# Recognizing an ABM domain with a helical minibinder

An arginine stands on a helix of the ABM domain-containing protein from Synechococcales, its positive charge set among valine, proline and isoleucine side chains. This protein is the target of an 85-residue minibinder.

Target sequence: MTSFSSIMSFLTSVRTIVKEGEVEKYVEAVRAWEAPTDMNGYFAQTGERSFIFTGVFKNKESLVAARPQMIAHLDSVRDLLEEISADLGVTDPVSGPVLVEKLNWCT

Starting binder: MASLPEQLRIFPAREDRLFARLYRRMKRRFPGVSDRDIARAIDETLDRAVEFIRDDYDLSTPEGFRAFEEELAQHVEFEIRRLLQ

Predicted starting complex, target first:
């Protein structure tokens, strides 16, 4: 069933943990990354070596079209990343339709 | 009723990781097929998986997830080969 996800904004989020001593390299790699042009994205530090990237697309099709570019970026930095768990590996990605938007500071 | 979305609800990161694993696999097997076509084939296969894929995999075990991934890969390959005709 694809009723709302084909017309709704779609969010992806990826958590990472960076190896000791590699934080500056990782942040620079993200800064230099040529991100998808149809994504609004944020990259935030959530702990000493932990990060979250969040990107929002106009629809799921735009996210799917951008997945190759995001996968290639992750592959380019995999050696900077620490394993999160045996089950997850080095990233913890999730995605889903945006059900609610609160855009208060852009008024 | 047990559906693919319902089975993946417990492990939301598993679906996105599965996409990435399938993508890397198909890039190796079909290097001449565009990134966009590979990504679309995977997305279409995952969207329709509940219609084609056995529903008796135990996704909580590595063995069950691997068997599920292998069946998905076969369907993705079929879709990609169809694009090449």
């Amino acid at each position: 069933m694809t009723s709302f996800s084909s017309i709704m904004s779609f969010l992806t989020s990826v958590r990472t943990i960076v190896k000791e001593g590699e934080v500056e390299k990782y942040v620079e790699a993200v800064r230099a990354w040529e991100a998808p042009t149809d994504m609004n994205g944020y990259f935030a530090q959530t702990g000493e070596r932990s990060f979250i990237f969040t990107g929002v697309f106009k629809n799921k099709e735009s996210l799917v079209a951008a997945r190759p570019q995001m996968i290639a970026h992750l592959d380019s930095v995999r050696d900077l990343l620490e394993e999160i768990s045996a089950d997850l590996g080095v990233t913890d990605p999730v995605s889903g339709p945006v059900l609610v938007e609160k855009l208060n500071w852009c008024t | 009723m047990a559906s693919l979305p319902e089975q993946l609800r417990i492990f939301p990161a598993r679906e996105d990781r599965l996409f990435a694993r399938l993508y890397r696999r198909m890039k190796r097997r079909f290097p001449g097929v565009s990134d966009r076509d590979i990504a679309r084939a995977i997305d279409e296969t995952l969207d329709r998986a509940v219609e084609f894929i056995r529903d008796d995999y135990d996704l909580s075990t590595p063995e069950g997830f691997r068997a599920f991934e292998e069946e998905l890969a076969q369907h993705v390959e079929f879709e990609i080969r169809r694009l090449l005709q």

Structures and outcomes alike come from computation, and none has been measured. Each variant carries mutations in the binder and is compared with the parent sequence, the best design up to that point.

## Ala39→Leu

Ala39 lies in the binder's second helix. The starting design has no reliable pose, so its contacts are unknown. For Ala39→Leu, the predicted binding verdict is unfavorable. The variant also lacks a reliable pose, leaving the loss unexplained.

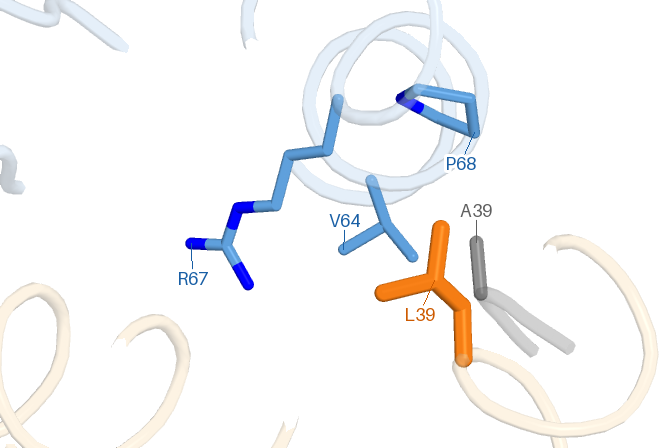
Ala39→Leu with target Val64, Arg67 and Pro68; close-ups show the old side chain in gray, the new one in orange and target residues in blue. Throughout, dashed lines are the polar contacts of just the one model drawn; the text goes by what most predictions agree on, which may be fewer bonds.

## Arg36→Leu

Arg36, a turn earlier, likewise has no assignable contacts. Predicted binding by the Arg36→Leu variant surpasses that of the parent sequence, which it replaces. A pose emerges with Leu36 against target Ala65, suggesting that this small nonpolar spot suits a hydrocarbon better than a charge.

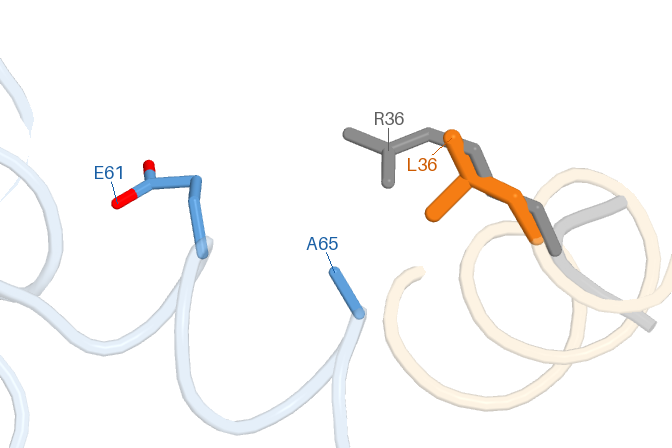
Arg36→Leu with target Glu61 and Ala65.

## Arg24→Glu

Arg24, in the first helix, forms a salt bridge with target Asp75, close to target Arg78. Swap in glutamate and the binder is predicted to be far weaker. The pose becomes uncertain, probably because charge reversal turns attraction to Asp75 into repulsion.

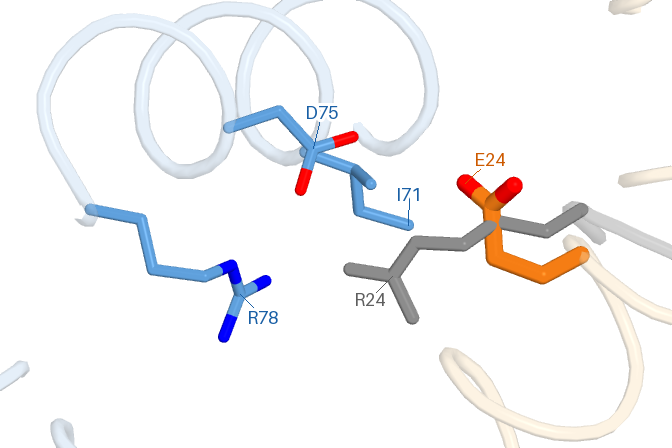
Arg24→Glu with target Ile71, Asp75 and Arg78.

## Arg17→Phe

Arg17, also in the first helix, rests against Leu88 in a target loop. The computed verdict on Arg17→Phe is unfavorable. No dependable pose remains; a rigid ring may fit this loop less well than a flexible, polar-tipped chain.

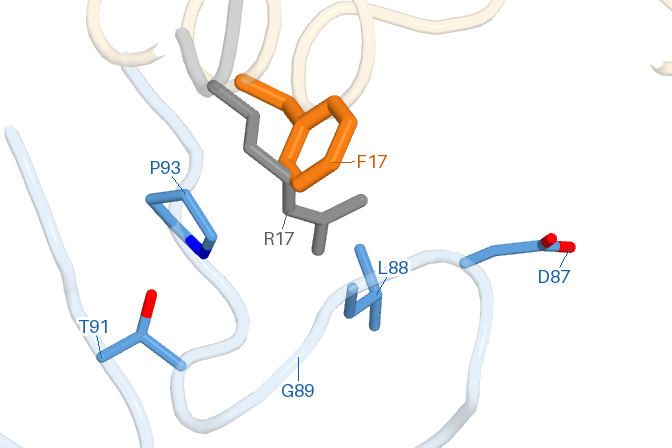
Arg17→Phe with target Asp87, Leu88, Gly89 and Pro93.

## Ala20→Ile

Ala20 faces target Ile71 from the first helix. Modelled binding by the Ala20→Ile variant resembles that of the parent sequence, so alanine stays. Isoleucine keeps that contact and reaches target Pro93, apparently finding room but no net benefit.

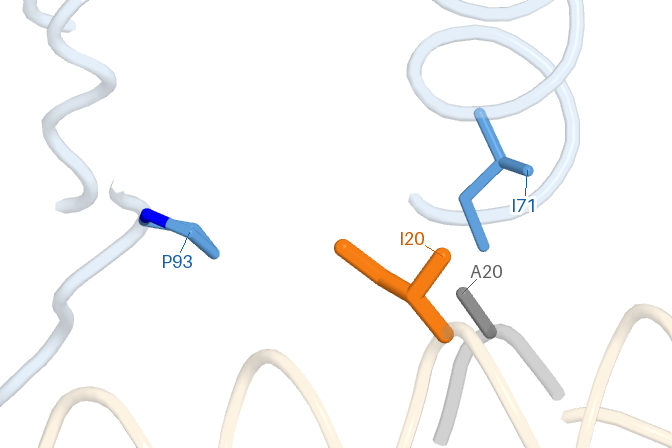
Ala20→Ile with target Ile71 and Pro93.

## Asp43→Met

Asp43, in the second helix, makes a salt bridge with target Lys60 and touches target Val64. With methionine here, the expected result is a much weaker binder. The pose is no longer credible, suggesting that nonpolar bulk cannot replace the ion pair.

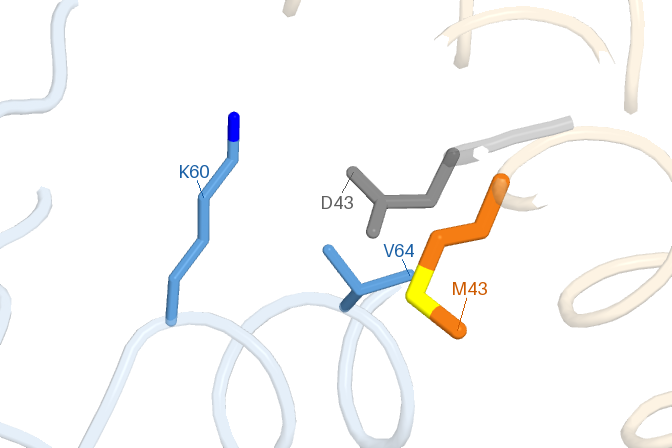
Asp43→Met with target Lys60 and Val64.

## Glu15→Arg

The binder's Glu15, in the first helix, has no lasting target contact. Here the predicted verdict is strongly favorable, and Glu15→Arg enters the parent sequence. The new arginine lies near target Lys60 and Arg67, like charges that cannot explain the gain. Binder Phe19 now meets target Ile71, so the benefit may be indirect.

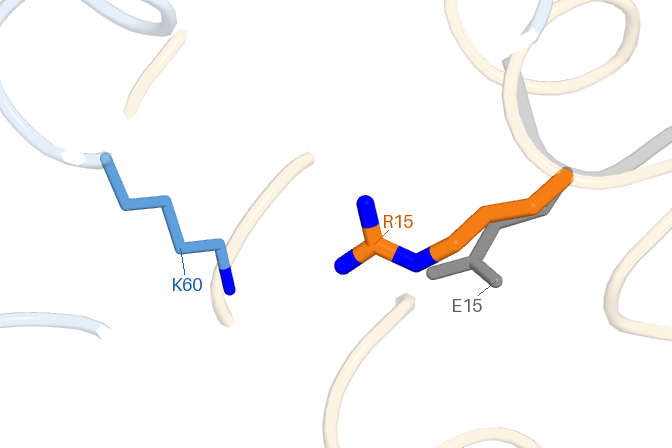
Glu15→Arg with target Lys60.

## Asp16→Tyr

Next door, Asp16 forms a salt bridge with target Arg67, lies against target Pro93 and Val94, and hydrogen-bonds to the backbone and side chain of target Ser95. Computed binding by the Asp16→Tyr variant trails the parent sequence badly. No firm pose survives, plausibly because a large neutral ring cannot reproduce the compact carboxylate's network.

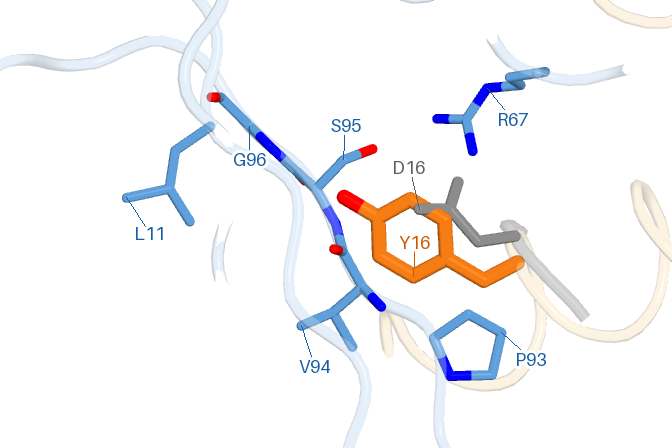
Asp16→Tyr, laid onto the earlier design's pose, with target Arg67, Pro93, Val94 and Ser95.

## Asp56→Gly

Asp56 occupies a binder loop and has no persistent target partner. Put in glycine and the binder is predicted to bind much like the parent sequence, which stands. Gly56 also makes no steady contact, consistent with a position outside the interface, although binder Arg17 picks up target Leu88.

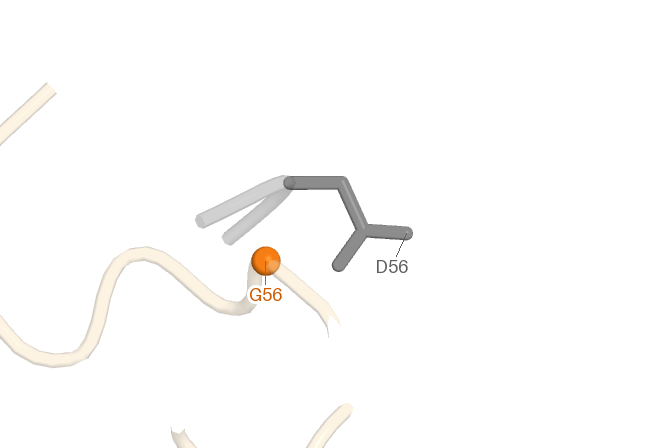
Asp56→Gly, with the old binder laid onto the new pose and no target residue close enough to draw.

## Tyr23→Phe

Tyr23, in the first helix, covers target Pro68 and Ile71. For Tyr23→Phe, the modelled verdict is neutral, and tyrosine is retained. Phenylalanine keeps both contacts, implying that the hydroxyl adds little.

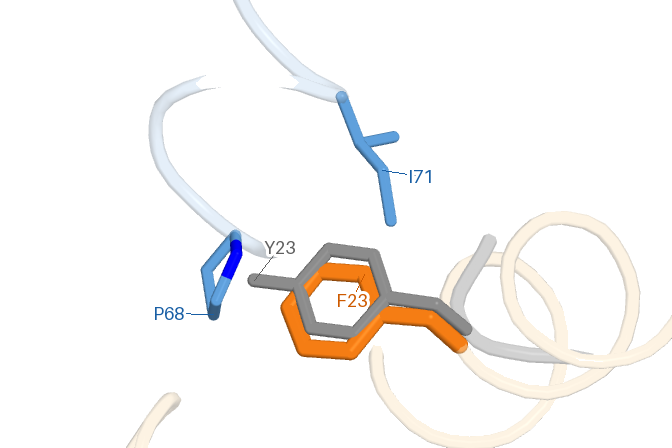
Tyr23→Phe with target Pro68 and Ile71.

## Arg14→Ile and Tyr23→Thr

In the first helix, Arg14 only grazes target Asp87, while Tyr23 lies over target Pro68 and Ile71. Predicted binding with isoleucine and threonine in their places falls far below that of the parent sequence. The pose is unresolved. Losing the ring is a plausible cause, but the two mutations cannot be separated here.

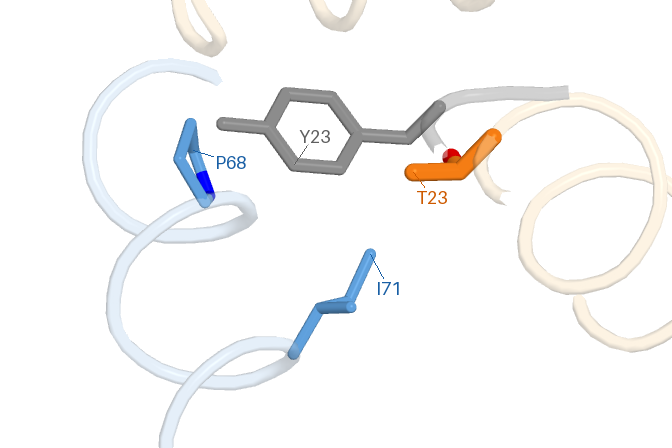
Tyr23→Thr with target Pro68 and Ile71.

## Phe19→Glu

Phe19, in the first helix, leans on target Arg67 and Ile71. Swap in glutamate and the model gives a far weaker binder. Glu19 still touches Arg67 and adds a salt bridge to it, while binder Arg17 gains target Leu88. Contact between position 19 and Ile71 is lost, however, suggesting that nonpolar coverage is worth more here than an ion pair.

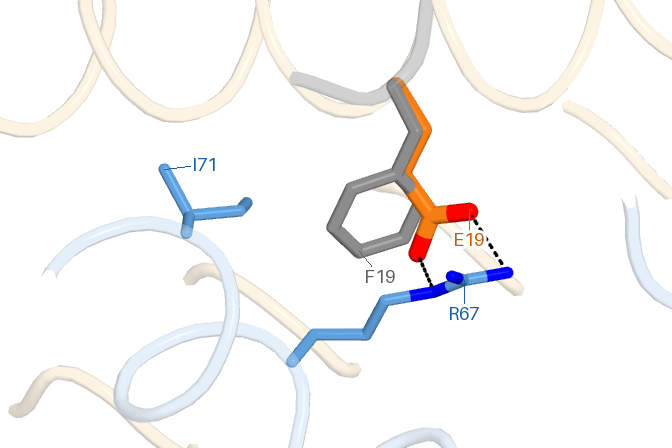
Phe19→Glu with target Arg67 and Ile71.

## Ser60→Glu

The binder's Ser60 sits in a loop without steady target contact. The computed verdict on Ser60→Glu is neutral, leaving the parent sequence unchanged. Glutamate merely brushes target Asp87, probably too lightly for their like charges to matter.

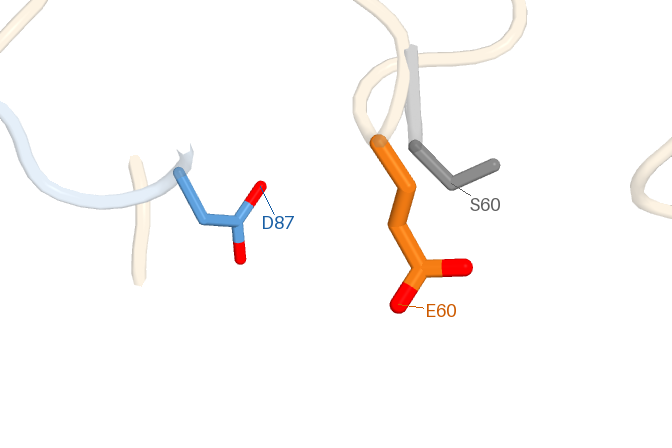
Ser60→Glu with target Asp87.

## Arg24→Asn

Arg24 now both rests against target Asp75 and pairs with its charge. Expected binding by the Arg24→Asn variant trails the parent sequence by a wide margin. Asparagine hydrogen-bonds to Asp75, and binder Arg17 gains target Leu88, but the salt bridge is gone. Together with the glutamate result, this points to a need for a long, positive side chain.

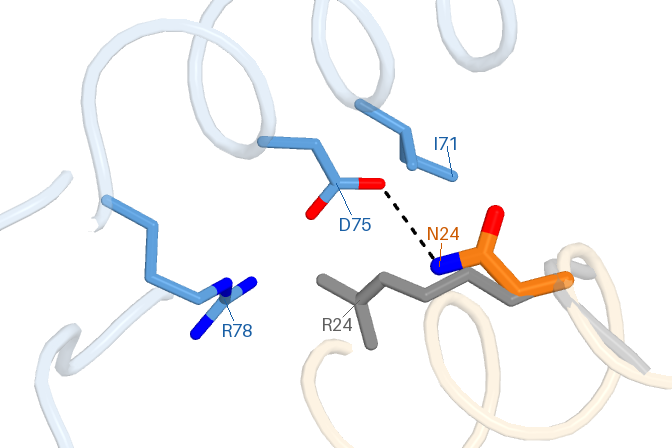
Arg24→Asn with target Ile71, Asp75 and Arg78.

## Tyr23→Ile

Tyr23, the ring over target Pro68 and Ile71, changes alone in this variant. With isoleucine, the binder is predicted to be much weaker. It has no trustworthy pose. Since phenylalanine is tolerated, a broad, flat ring seems to matter beyond hydrophobicity, which also fits the threonine variant.

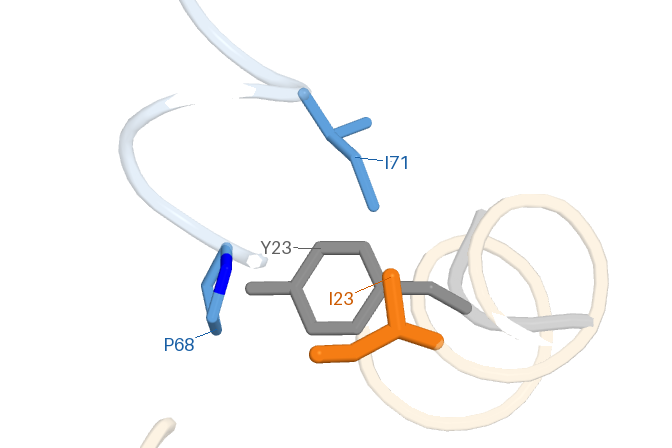
Tyr23→Ile with target Pro68 and Ile71.

## Ala20→Val and Ala39→Glu

Ala20 touches target Ile71, and Ala39 touches target Pro68. With valine and glutamate substituted, the predicted verdict is strongly unfavorable. The pose is indeterminate. Earlier tolerance of Ile20 casts suspicion on Glu39, a larger, charged group beside proline, but neither mutation is isolated.

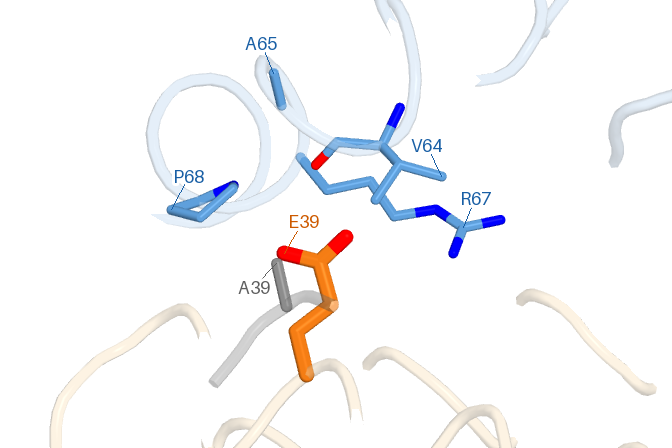
Ala39→Glu with target Val64, Ala65, Arg67 and Pro68.

## Gln7→Asn and Ala13→Arg

Neither Gln7 nor Ala13, both in the first helix, holds a steady target contact. Modelled binding by this variant surpasses that of the parent sequence, and both mutations are carried forward. Asn7 remains unengaged, while Arg13 forms a salt bridge with target Asp92 and touches target Val94, despite the target's own Arg15 nearby. These contacts suggest that Arg13 contributes, though it is not tested alone.

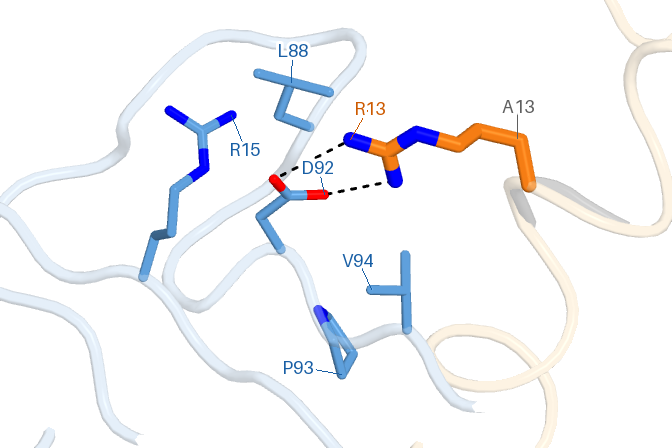
Ala13→Arg with target Arg15, Asp92, Pro93 and Val94.

## Arg13→Gly and Ala20→Val

Arg13 engages target Asp92 and Val94, and Ala20 meets target Ile71. Swap in glycine and valine, and the computed result is a far weaker binder. Gly13 has no stable partner, while Val20 keeps Ile71. The pose shifts: binder Arg15 leaves target Arg67, and binder Arg24 no longer lies snugly against target Asp75. The lost salt bridge and glycine's poor helix propensity may both count, but valine, present in both variants that change position 20 alongside another site, could share the blame.

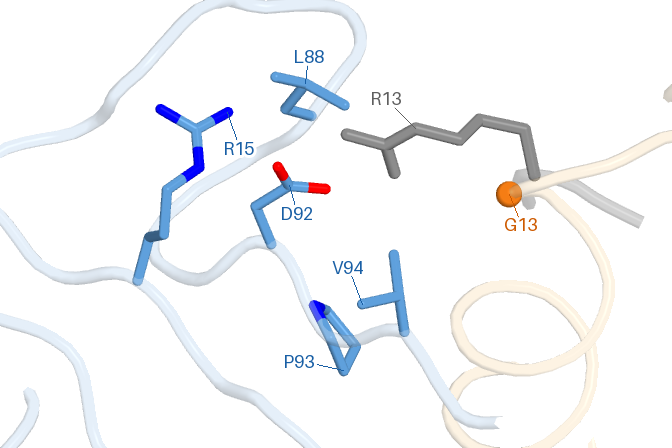
Arg13→Gly with target Arg15, Asp92, Pro93 and Val94.

## What the target asks of a binder

The best design carries Gln7→Asn, Ala13→Arg, Glu15→Arg and Arg36→Leu. It has a confidently modelled interface and is predicted to bind far better than the start.

Final binder: MASLPENLRIFPRRRDRLFARLYRRMKRRFPGVSDLDIARAIDETLDRAVEFIRDDYDLSTPEGFRAFEEELAQHVEFEIRRLLQ

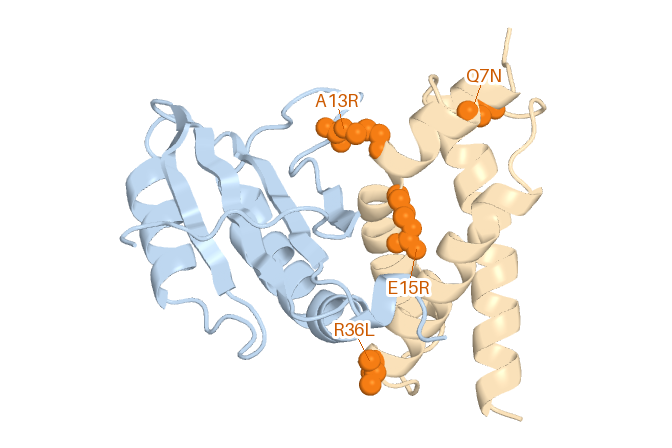
The final complex, with the target in pale blue, the binder in pale orange and side chains that differ from the start as orange spheres.

The predictions favor a nonpolar center ringed by matched charges. Target Pro68 and Ile71 are best covered by the binder's Phe19 and an aromatic ring at 23, with alanine sufficient at 20 and 39. Leu36 suits target Ala65.

Around this center, the models favor binder Asp16 for target Arg67 and Ser95, and binder Arg24 for target Asp75. Binder Asp43, joined by Asp47, pairs with target Lys60. Binder Arg13 reaches target Asp92, and binder Arg17 hydrogen-bonds to the backbone of target Ala86 and Asp87. Arginine is preferred to glutamate at binder position 15, for reasons the contacts leave unclear.

The predictions discourage removing the binder's charges at 16, 24 or 43, placing phenylalanine at 17, trading the ring at 19 for an acid or that at 23 for a branched side chain, and enlarging Ala39.